# Nanobody designs against histidinol-phosphate aminotransferase

The target was histidinol-phosphate aminotransferase from Enterobacterales.

Target sequence (possibly a single domain): MDAALASLHDDAFVTYSKKSNDTSRQILLQALDALNLDYLPSEANFVFFKLNTPLAAFQQQMKQAGILVGRAFPPADDWCRISLGTPQEMTFVAHTLKQFRSQKQL

Starting nanobody, numbered sequentially along the chain: QVQLQESGGGLVQAGGSLRLSCAASGTIDNFNRFGWYRQAPGKEREFVATIGLLGATNYADSVKGRFTISRDNAKNTVYLQMNSLKPEDTAVYYCAVRVFGPSPETYWGQGTQVTVSS

Modelled complex:
């Protein structure tokens, strides 16, 4: 796992282009759409989406896949924050989420 | 709140087609995910199809290849094109919309009858 993917949680990687950020957002949102998961529409450099399981369990699964995700706002213990990385990094995130669904872990 | 108005139901012979429509309106305009569900007499309401804001679709196995869900965001309207209808598709079809948010809400239409004769 490259260092940029490992630091997605820290927002270290708003590299820049509004166009690249928009592309990364769309990659993640398309995956969430396909998985029938709720998300908050925004123009921010992160996405909040709703989980069907507690965040702590999901965070552990994602960490084992090399992806750091953030906690959402209280009292919603079933909301996750993912900072937007590069389009390539978001493609990996999207793939991981779909894999979790196929394994009934999401 | 949100109001859902279904239309397009009716009686059709097996092998025929129908197109259902459902228009959403109300004091909010973020209609994030539309769905169609159906309930046959004596059975539980079952999932038929969903379509997300970005166009991703999901279908029940029993309708894949025969039914197509679509949406028109300018009209806040979802459609269900039903082809190759079978008697087992007979049911009341319900439109639903999910509005995303920290406390998400799902709104339901009153339903429209679809009857497929053999």
């Amino acid at each position: 796992m490259d260092a940029a993917l490992a630091s997605l949680h820290d927002d270290a990687f708003v590299t820049y282009s509004k166009k690249s950020n928009d592309t990364s957002r769309q990659i993640l949102l398309q995956a969430l759409d396909a998985l029938n998961l709720d998300y908050l529409p925004s123009e921010a450099n992160f996405v909040f989406f709703k989980l069907n399981t507690p965040l702590a369990a999901f965070q552990q699964q994602m960490k084992q896949a090399g992806i750091l995700v953030g906690r959402a706002f209280p009292p919603a213990d079933d909301w996750c924050r993912i900072s937007l990385g590069t389009p390539q990094e978001m493609t990996f995130v999207a793939h991981t989420l779909k894999q979790f669904r196929s394994q009934k872990q999401l | 709140q949100v109001q859902l108005q279904e239309s397009g139901g009716g009686l059709v012979q097996a092998g025929g087609s129908l197109r259902l429509s459902c228009a959403a309106s109300g004091t909010i305009d973020n209609f994030n995910r539309f769905g169609w569900y159906r309930q046959a007499p004596g059975k539980e309401r079952e999932f038929v199809a969903t379509i997300g804001l970005l166009g991703a679709t999901n279908y029940a196995d029993s309708v894949k290849g025969r039914f197509t869900i679509s949406r028109d965001n300018a009209k806040n309207t979802v459609y269900l094109q039903m082809n190759s209808l079978k008697p087992e598709d007979t049911a009341v079809y319900y439109c639903a919309v999910r509005v995303f948010g920290p406390s998400p809400e799902t709104y339901w239409g009153q339903g429209t009858q679809v009857t497929v004769s053999s």

All structures and effects described here were predicted, and none was measured.

## Pro102Arg

Pro102Arg appeared beneficial to predicted binding. Pro102, in the binder's CDR3, had only grazed target Leu40 and Trp79, whereas arginine packed against Phe73 in a target loop. Its long chain and flat guanidinium group suit an aromatic partner, which may have outweighed the loss of packing between binder Pro104 and target Lys50. This became the working design.

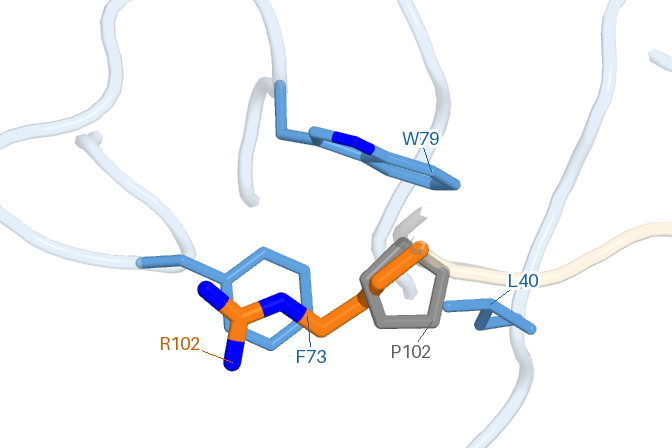
Pro102Arg, with the old side chain in gray, the new one in orange, and target Leu40, Phe73 and Trp79 in blue. Dashes in these pictures mark polar contacts in a single prediction; only those that persist from model to model count as bonds in the text.

## Arg102Ile

The predicted binding outlook for Arg102Ile was negative. Isoleucine still packed against target Phe73, but a hydrogen bond from binder Thr50 to target Asn36 disappeared. Contact with the ring alone was apparently not enough, suggesting that arginine's reach or charge also mattered. Arg102 was kept.

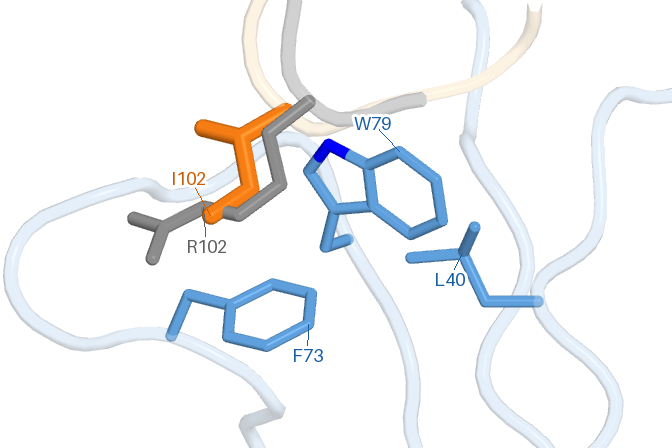
Arg102Ile beside target Leu40, Phe73 and Trp79.

## Ala56Gly

With Ala56Gly in place, the target was predicted to be engaged about as well as by the working design. In CDR2, Ala56 had packed against Asp33 and Ala34 of a target helix and made a backbone hydrogen bond to Asp33. Glycine scarcely reached either.

Binder Leu54 traded its backbone bond to Asp33 and its packing against target Gln30 for a backbone bond to Gln30, while binder Arg33 lost its bond to the target Asn36 backbone. These losses did not explain the neutral result. The change was not carried forward.

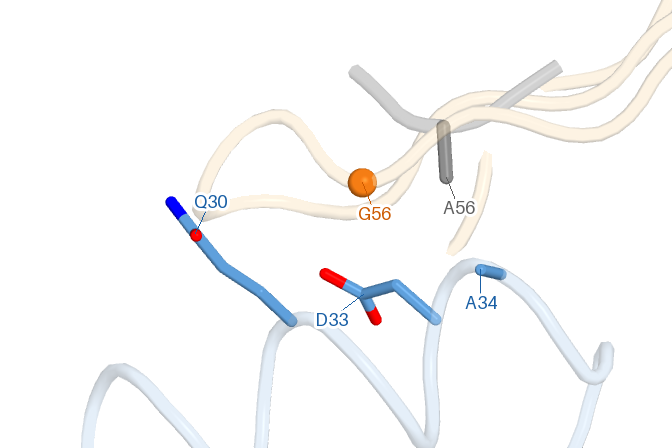
Ala56Gly beside target Gln30, Asp33 and Ala34.

## Phe100Ile

Phe100Ile loosened the binder's predicted hold on the target. Phe100, in CDR3, had lain against target loop residues Asp38 and Tyr39. Isoleucine kept Asp38 but exchanged Tyr39 for Leu40, and binder Pro104 gained packing against target Trp79.

Binder Thr50 and Asn58 lost their hydrogen bonds to target Asn36, and binder Arg33 switched from that residue's backbone to its side chain. A branched side chain may have seated the binder less well than the flat ring, so Phe100 stayed.

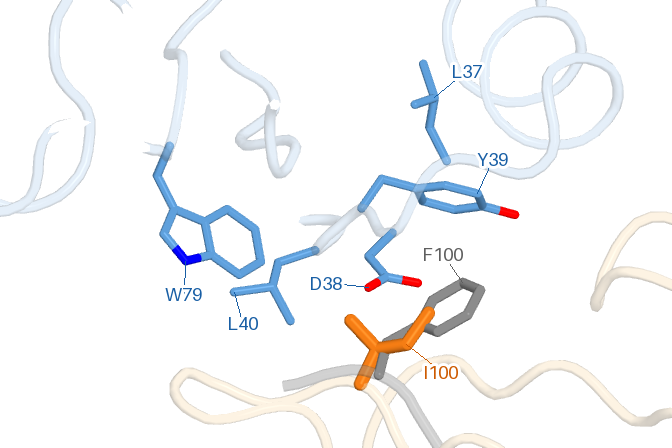
Phe100Ile beside target Leu37, Asp38, Tyr39, Leu40 and Trp79.

## Arg102Thr

With Arg102Thr, the models suggested, the binder might well bind the target far less avidly. Arginine had rested against target Phe73, but the threonine design could not be placed reliably. Threonine lacks both arginine's length and isoleucine's hydrophobic bulk, which may be why it fared worse than either. It was discarded.

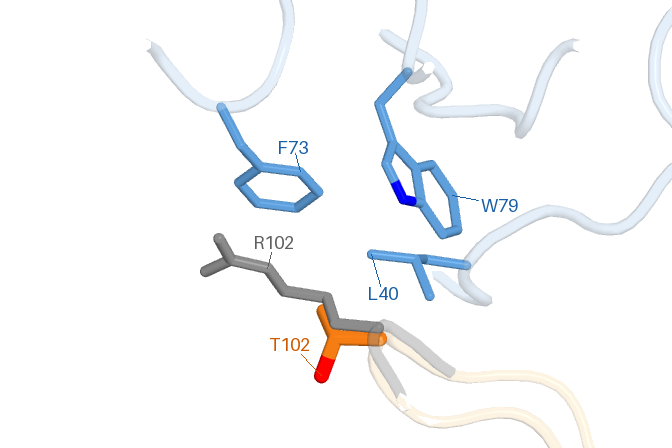
Arg102Thr beside target Leu40, Phe73 and Trp79.

## Ala56Arg

Ala56Arg appeared highly detrimental to predicted binding, and no dependable complex emerged. Alanine had sat close against target Asp33 and Ala34. Although arginine could in principle pair with the aspartate, there was probably too little room for it against the helix. The working design was unchanged.

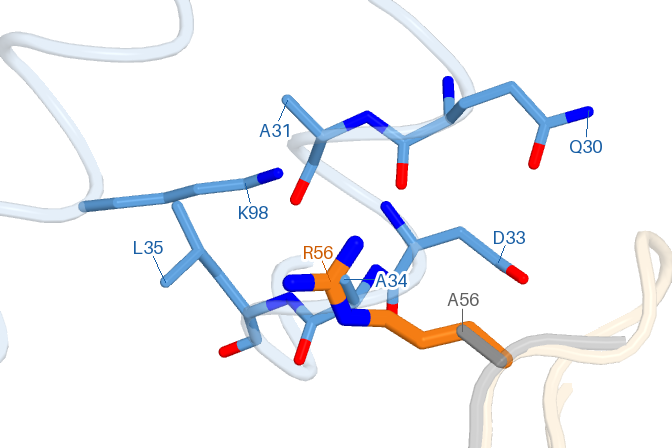
Ala56Arg, laid onto the earlier design's pose, with target Gln30, Ala31, Asp33, Ala34, Leu35 and Lys98.

## Arg98Phe

For Arg98Phe, the computed binding outlook was strongly negative. Arg98, in the binder's CDR3, had packed against target Asp38 and formed a salt bridge with it. Phenylalanine offered bulk but nothing to complement a carboxylate, a likely reason why its binding mode was left uncertain. Arg98 was retained.

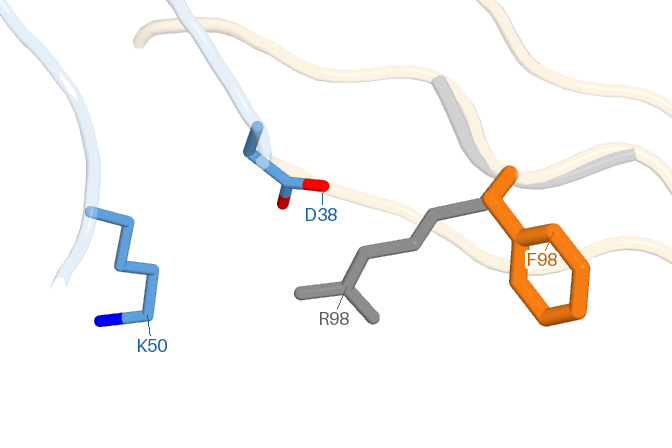
Arg98Phe, laid onto the earlier design's pose, with target Asp38 and Lys50.

## Arg98Thr

With Arg98Thr in place, modelled engagement of the target was far poorer than in the working design, and the binder's position was unresolved. Threonine can donate a hydrogen bond, but it is short and neutral and presumably could not replace the salt bridge to target Asp38. The change was dropped.

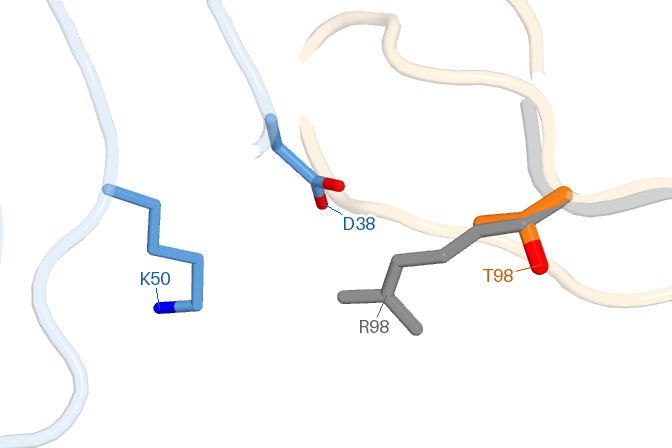
Arg98Thr, laid onto the earlier design's pose, with target Asp38 and Lys50.

## Arg102Asp

Arg102Asp left the predicted hold on the target much looser, with no trustworthy arrangement of the two chains. A short, negatively charged side chain is a poor partner for the electron-rich face of an aromatic ring, and probably could not reproduce arginine's packing against target Phe73. Arginine remained.

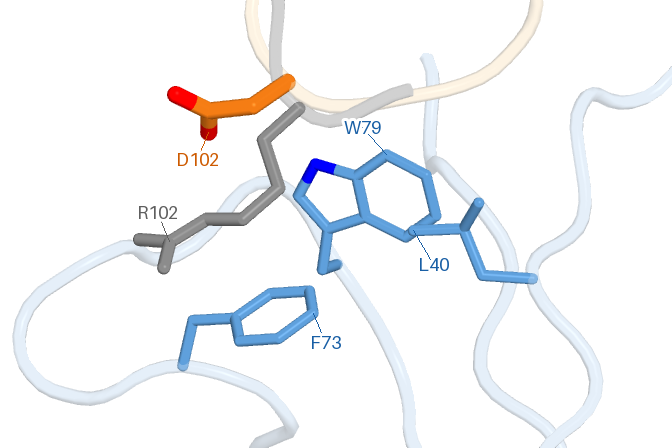
Arg102Asp, laid onto the earlier design's pose, with target Leu40, Phe73 and Trp79.

## Phe31Val

With Phe31Val, the binder was expected to bind the target far less avidly. Phe31, in CDR1, had packed against target Tyr39 and Pro41, and valine touched the same pair, so the contacts alone did not explain the large decline. Aromatic rings stack well on tyrosine and proline, and the smaller valine may have covered them less fully. Phe31 was kept.

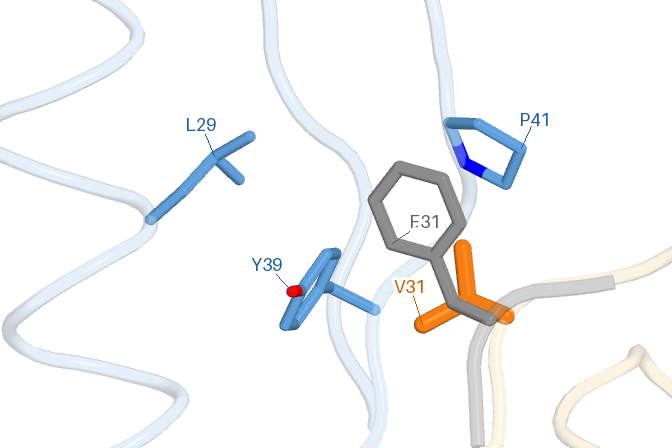
Phe31Val beside target Leu29, Tyr39 and Pro41.

## Arg98Pro

Arg98Pro appeared severely detrimental to predicted binding, giving no credible complex. Proline removed the charge that had paired with target Asp38. It may also have constrained the base of CDR3, although the other replacements had fared badly without that constraint. It was not adopted.

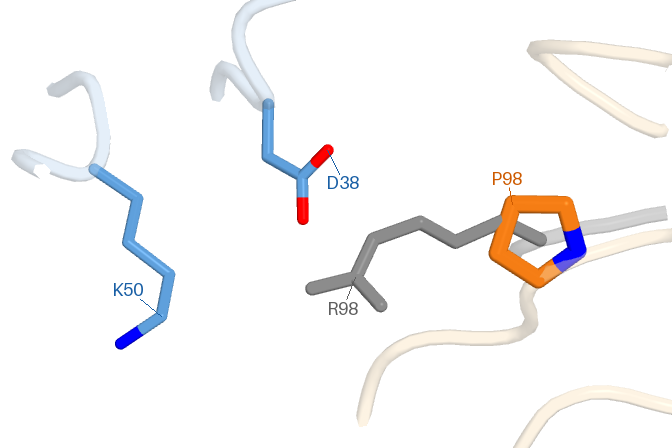
Arg98Pro, laid onto the earlier design's pose, with target Asp38 and Lys50.

## Arg98Gln

The predicted binding outlook for Arg98Gln was strongly negative, and the binder again lacked a well-defined position. Glutamine retains some of arginine's length and hydrogen-bonding capacity but has no charge. Together with phenylalanine, threonine and proline, it pointed to the salt bridge with target Asp38 as the feature that mattered. Arg98 stayed.

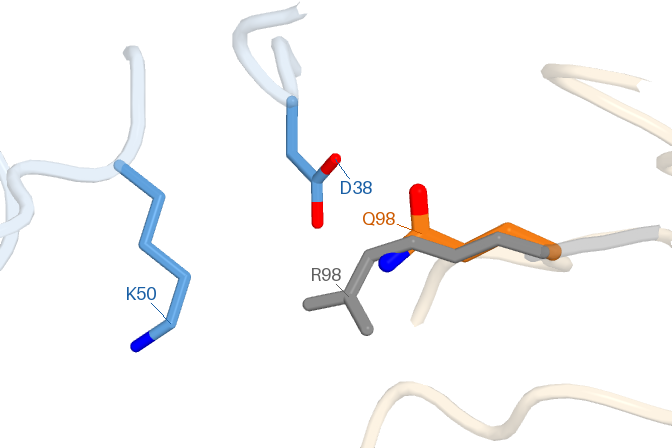
Arg98Gln, laid onto the earlier design's pose, with target Asp38 and Lys50.

## Phe100Ser

With Phe100Ser in place, the target was predicted to be engaged far less well than by the working design. No reliable binding mode was found. A small, polar serine probably left bare the surface of target Asp38 and Tyr39 that the ring had covered. The change was set aside.

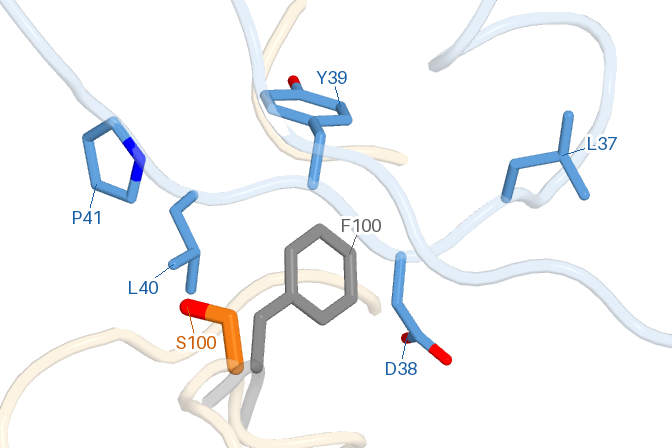
Phe100Ser beside target Leu37, Asp38, Tyr39, Leu40 and Pro41.

## Arg33Tyr

Arg33Tyr greatly loosened the computed hold on the target and left the complex uncertain. Binder Arg33, in CDR1, had packed against target Asn36, hydrogen-bonded to its backbone and formed a second salt bridge to target Asp38. A neutral, more rigid tyrosine was unlikely to fill all these roles. Arg33 was retained.

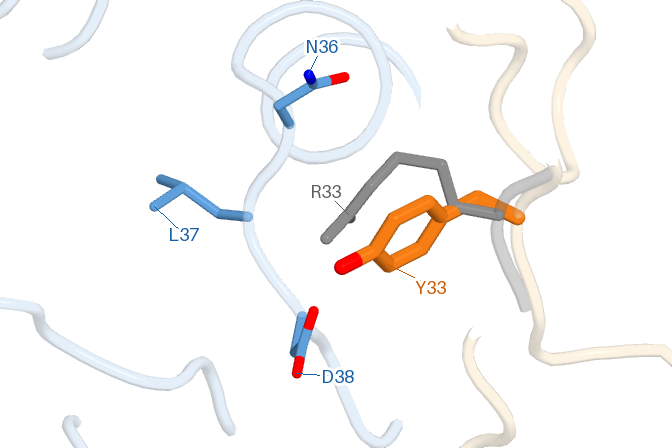
Arg33Tyr, laid onto the earlier design's pose, with target Asn36, Leu37 and Asp38.

## Ala56Ser

With Ala56Ser, the models suggested, the binder might well bind the target more avidly. Serine preserved alanine's backbone bond to target Asp33 and its packing against Asp33 and Ala34. It also added hydrogen bonds to the Asp33 side chain and the Ala34 backbone. The hydroxyl seemed small enough to fit where arginine had not, while reaching polar partners unavailable to alanine or glycine. Pro102Arg+Ala56Ser became the working design.

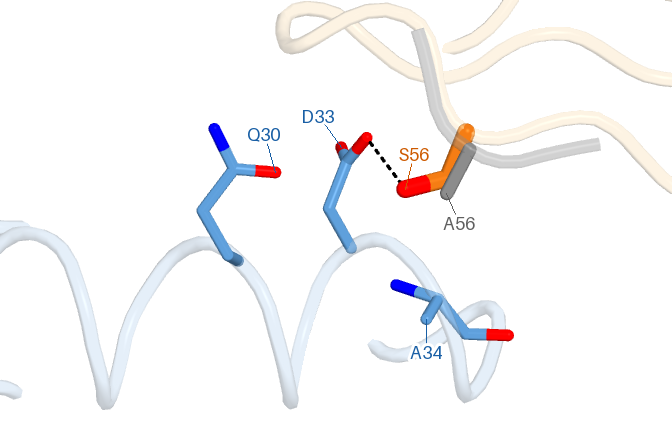
Ala56Ser beside target Gln30, Asp33 and Ala34.

## Arg102Asp with Ser56 present

Arg102Asp, now made alongside Ser56, again appeared highly detrimental to predicted binding. Where arginine had packed against target Phe73, aspartate gave no dependable complex. The added CDR2 hydrogen bonds apparently could not offset a short, acidic residue at this site, and Arg102 was kept.

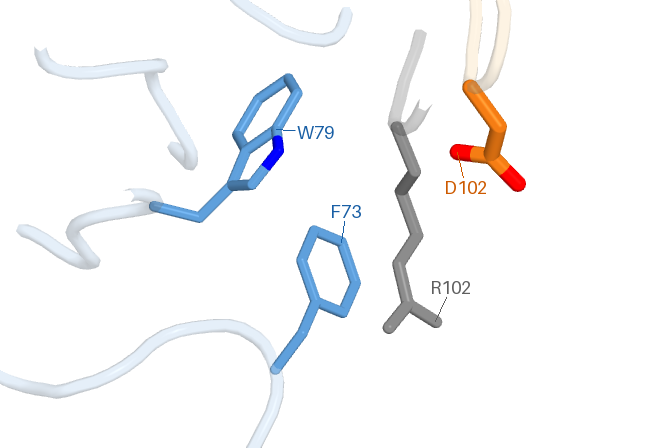
Arg102Asp beside target Phe73 and Trp79.

## Phe100Leu

The modelled binding outlook for Phe100Leu was strongly negative, even though leucine, like phenylalanine, packed against target Asp38 and Tyr39. Binder Leu53 and Leu54 lost their backbone bonds to target Asp33, and Leu54 gained contact with target Gln26. Binder Arg33 gave up the target Asn36 backbone for that of Leu37 and gained a salt bridge to target Asp33.

As with isoleucine, losing the ring seemed to disturb hydrogen bonds elsewhere in the interface. Phe100 remained.

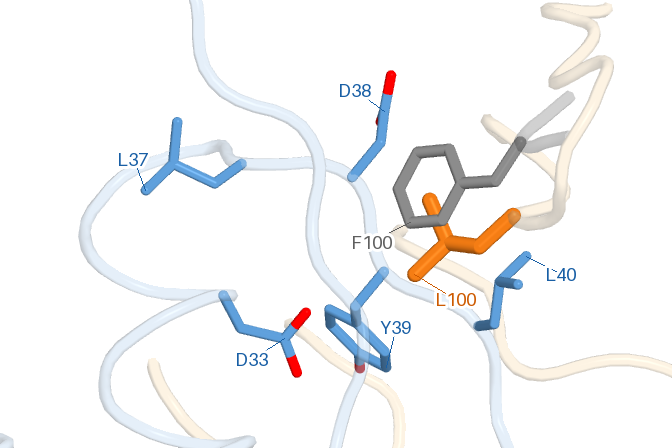
Phe100Leu beside target Asp33, Leu37, Asp38, Tyr39 and Leu40.

## Thr50Gln

With Thr50Gln in place, predicted engagement of the target was poorer than in the working design. Thr50, in CDR2, had by then only brushed target Asn36. The longer glutamine packed against target Asp33 and hydrogen-bonded to its backbone, and the binder shifted.

Binder Arg33 gained packing and a salt bridge with target Asp33 and a bond to the target Leu37 backbone, but lost its salt bridge to Asp38 and its bond to the Asn36 backbone. Binder Leu53 also lost its backbone bond to Asp33. The new contacts probably did not repay those displaced, and Thr50 was kept.

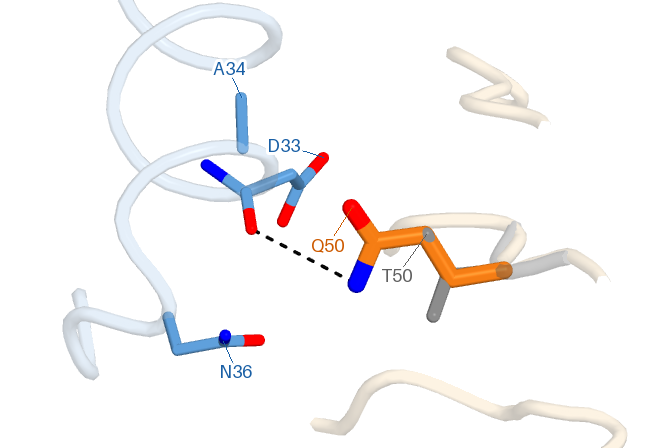
Thr50Gln, with the old binder laid onto the new pose, beside target Asp33, Ala34 and Asn36.

## Leu53Tyr

Leu53Tyr tightened the binder's predicted hold on the target. Tyrosine kept the backbone hydrogen bond that this CDR2 position made to target Asp33, and neighboring Leu54 gained packing against target Tyr39. The tyrosine side chain made no evident new contact with the target, so it may have acted indirectly by adjusting the loop. The change was carried forward.

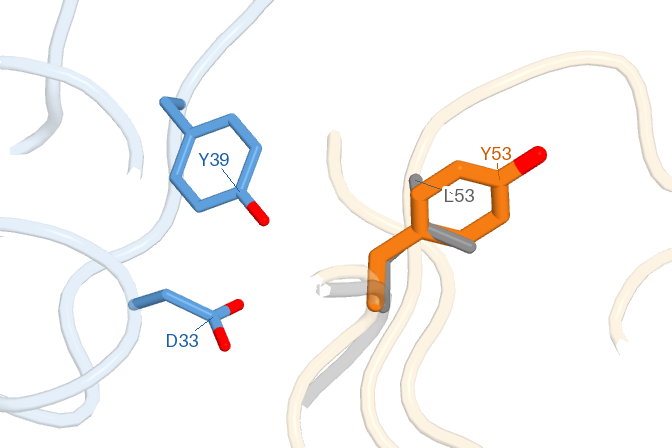
Leu53Tyr beside target Asp33 and Tyr39.

## Final design

The best design was Pro102Arg+Ala56Ser+Leu53Tyr. It was predicted to bind far better than the starting nanobody, and its interface was modelled with confidence.

Final sequence: QVQLQESGGGLVQAGGSLRLSCAASGTIDNFNRFGWYRQAPGKEREFVATIGYLGSTNYADSVKGRFTISRDNAKNTVYLQMNSLKPEDTAVYYCAVRVFGRSPETYWGQGTQVTVSS

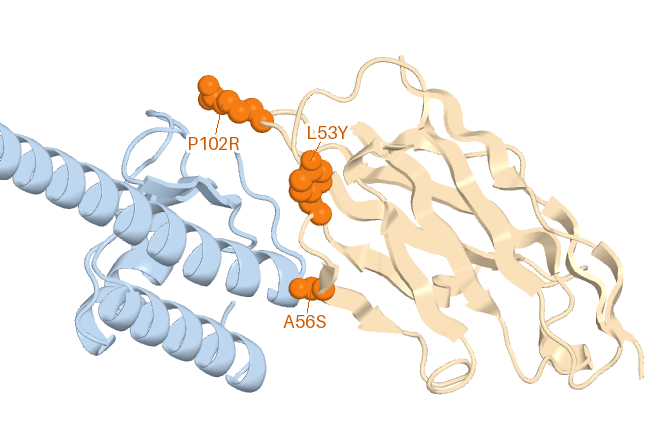
The whole final complex, with the target in pale blue, the binder in pale orange and the side chains that differ from the start as orange spheres.

## What the predictions favored

At the target helix, the predictions favored CDR2 residues 53 to 56 directing backbone hydrogen bonds at Asp33, with binder Leu54 packed against target Leu29, Gln30, Asp33 and Tyr39. Position 56 was best served by a small hydroxyl-bearing side chain, and tyrosine was preferred to leucine at 53.

Along the adjoining target loop, they favored arginines at binder positions 33 and 98, both paired with Asp38, and the first also bonded to the Asn36 backbone. Phenylalanine was preferred at binder position 31, against target Tyr39, Leu40 and Pro41, and at 100, against Asp38 and Tyr39. At 102, a long, positively charged arginine best suited target Phe73.

The predictions argued against neutral residues at binder positions 33 and 98, smaller nonaromatic residues at 31 and 100, short polar or acidic residues at 102, and a bulky residue at 56. They also disfavored lengthening position 50 to glutamine, whose new contacts came at the expense of the existing network around target Asn36 and Asp38.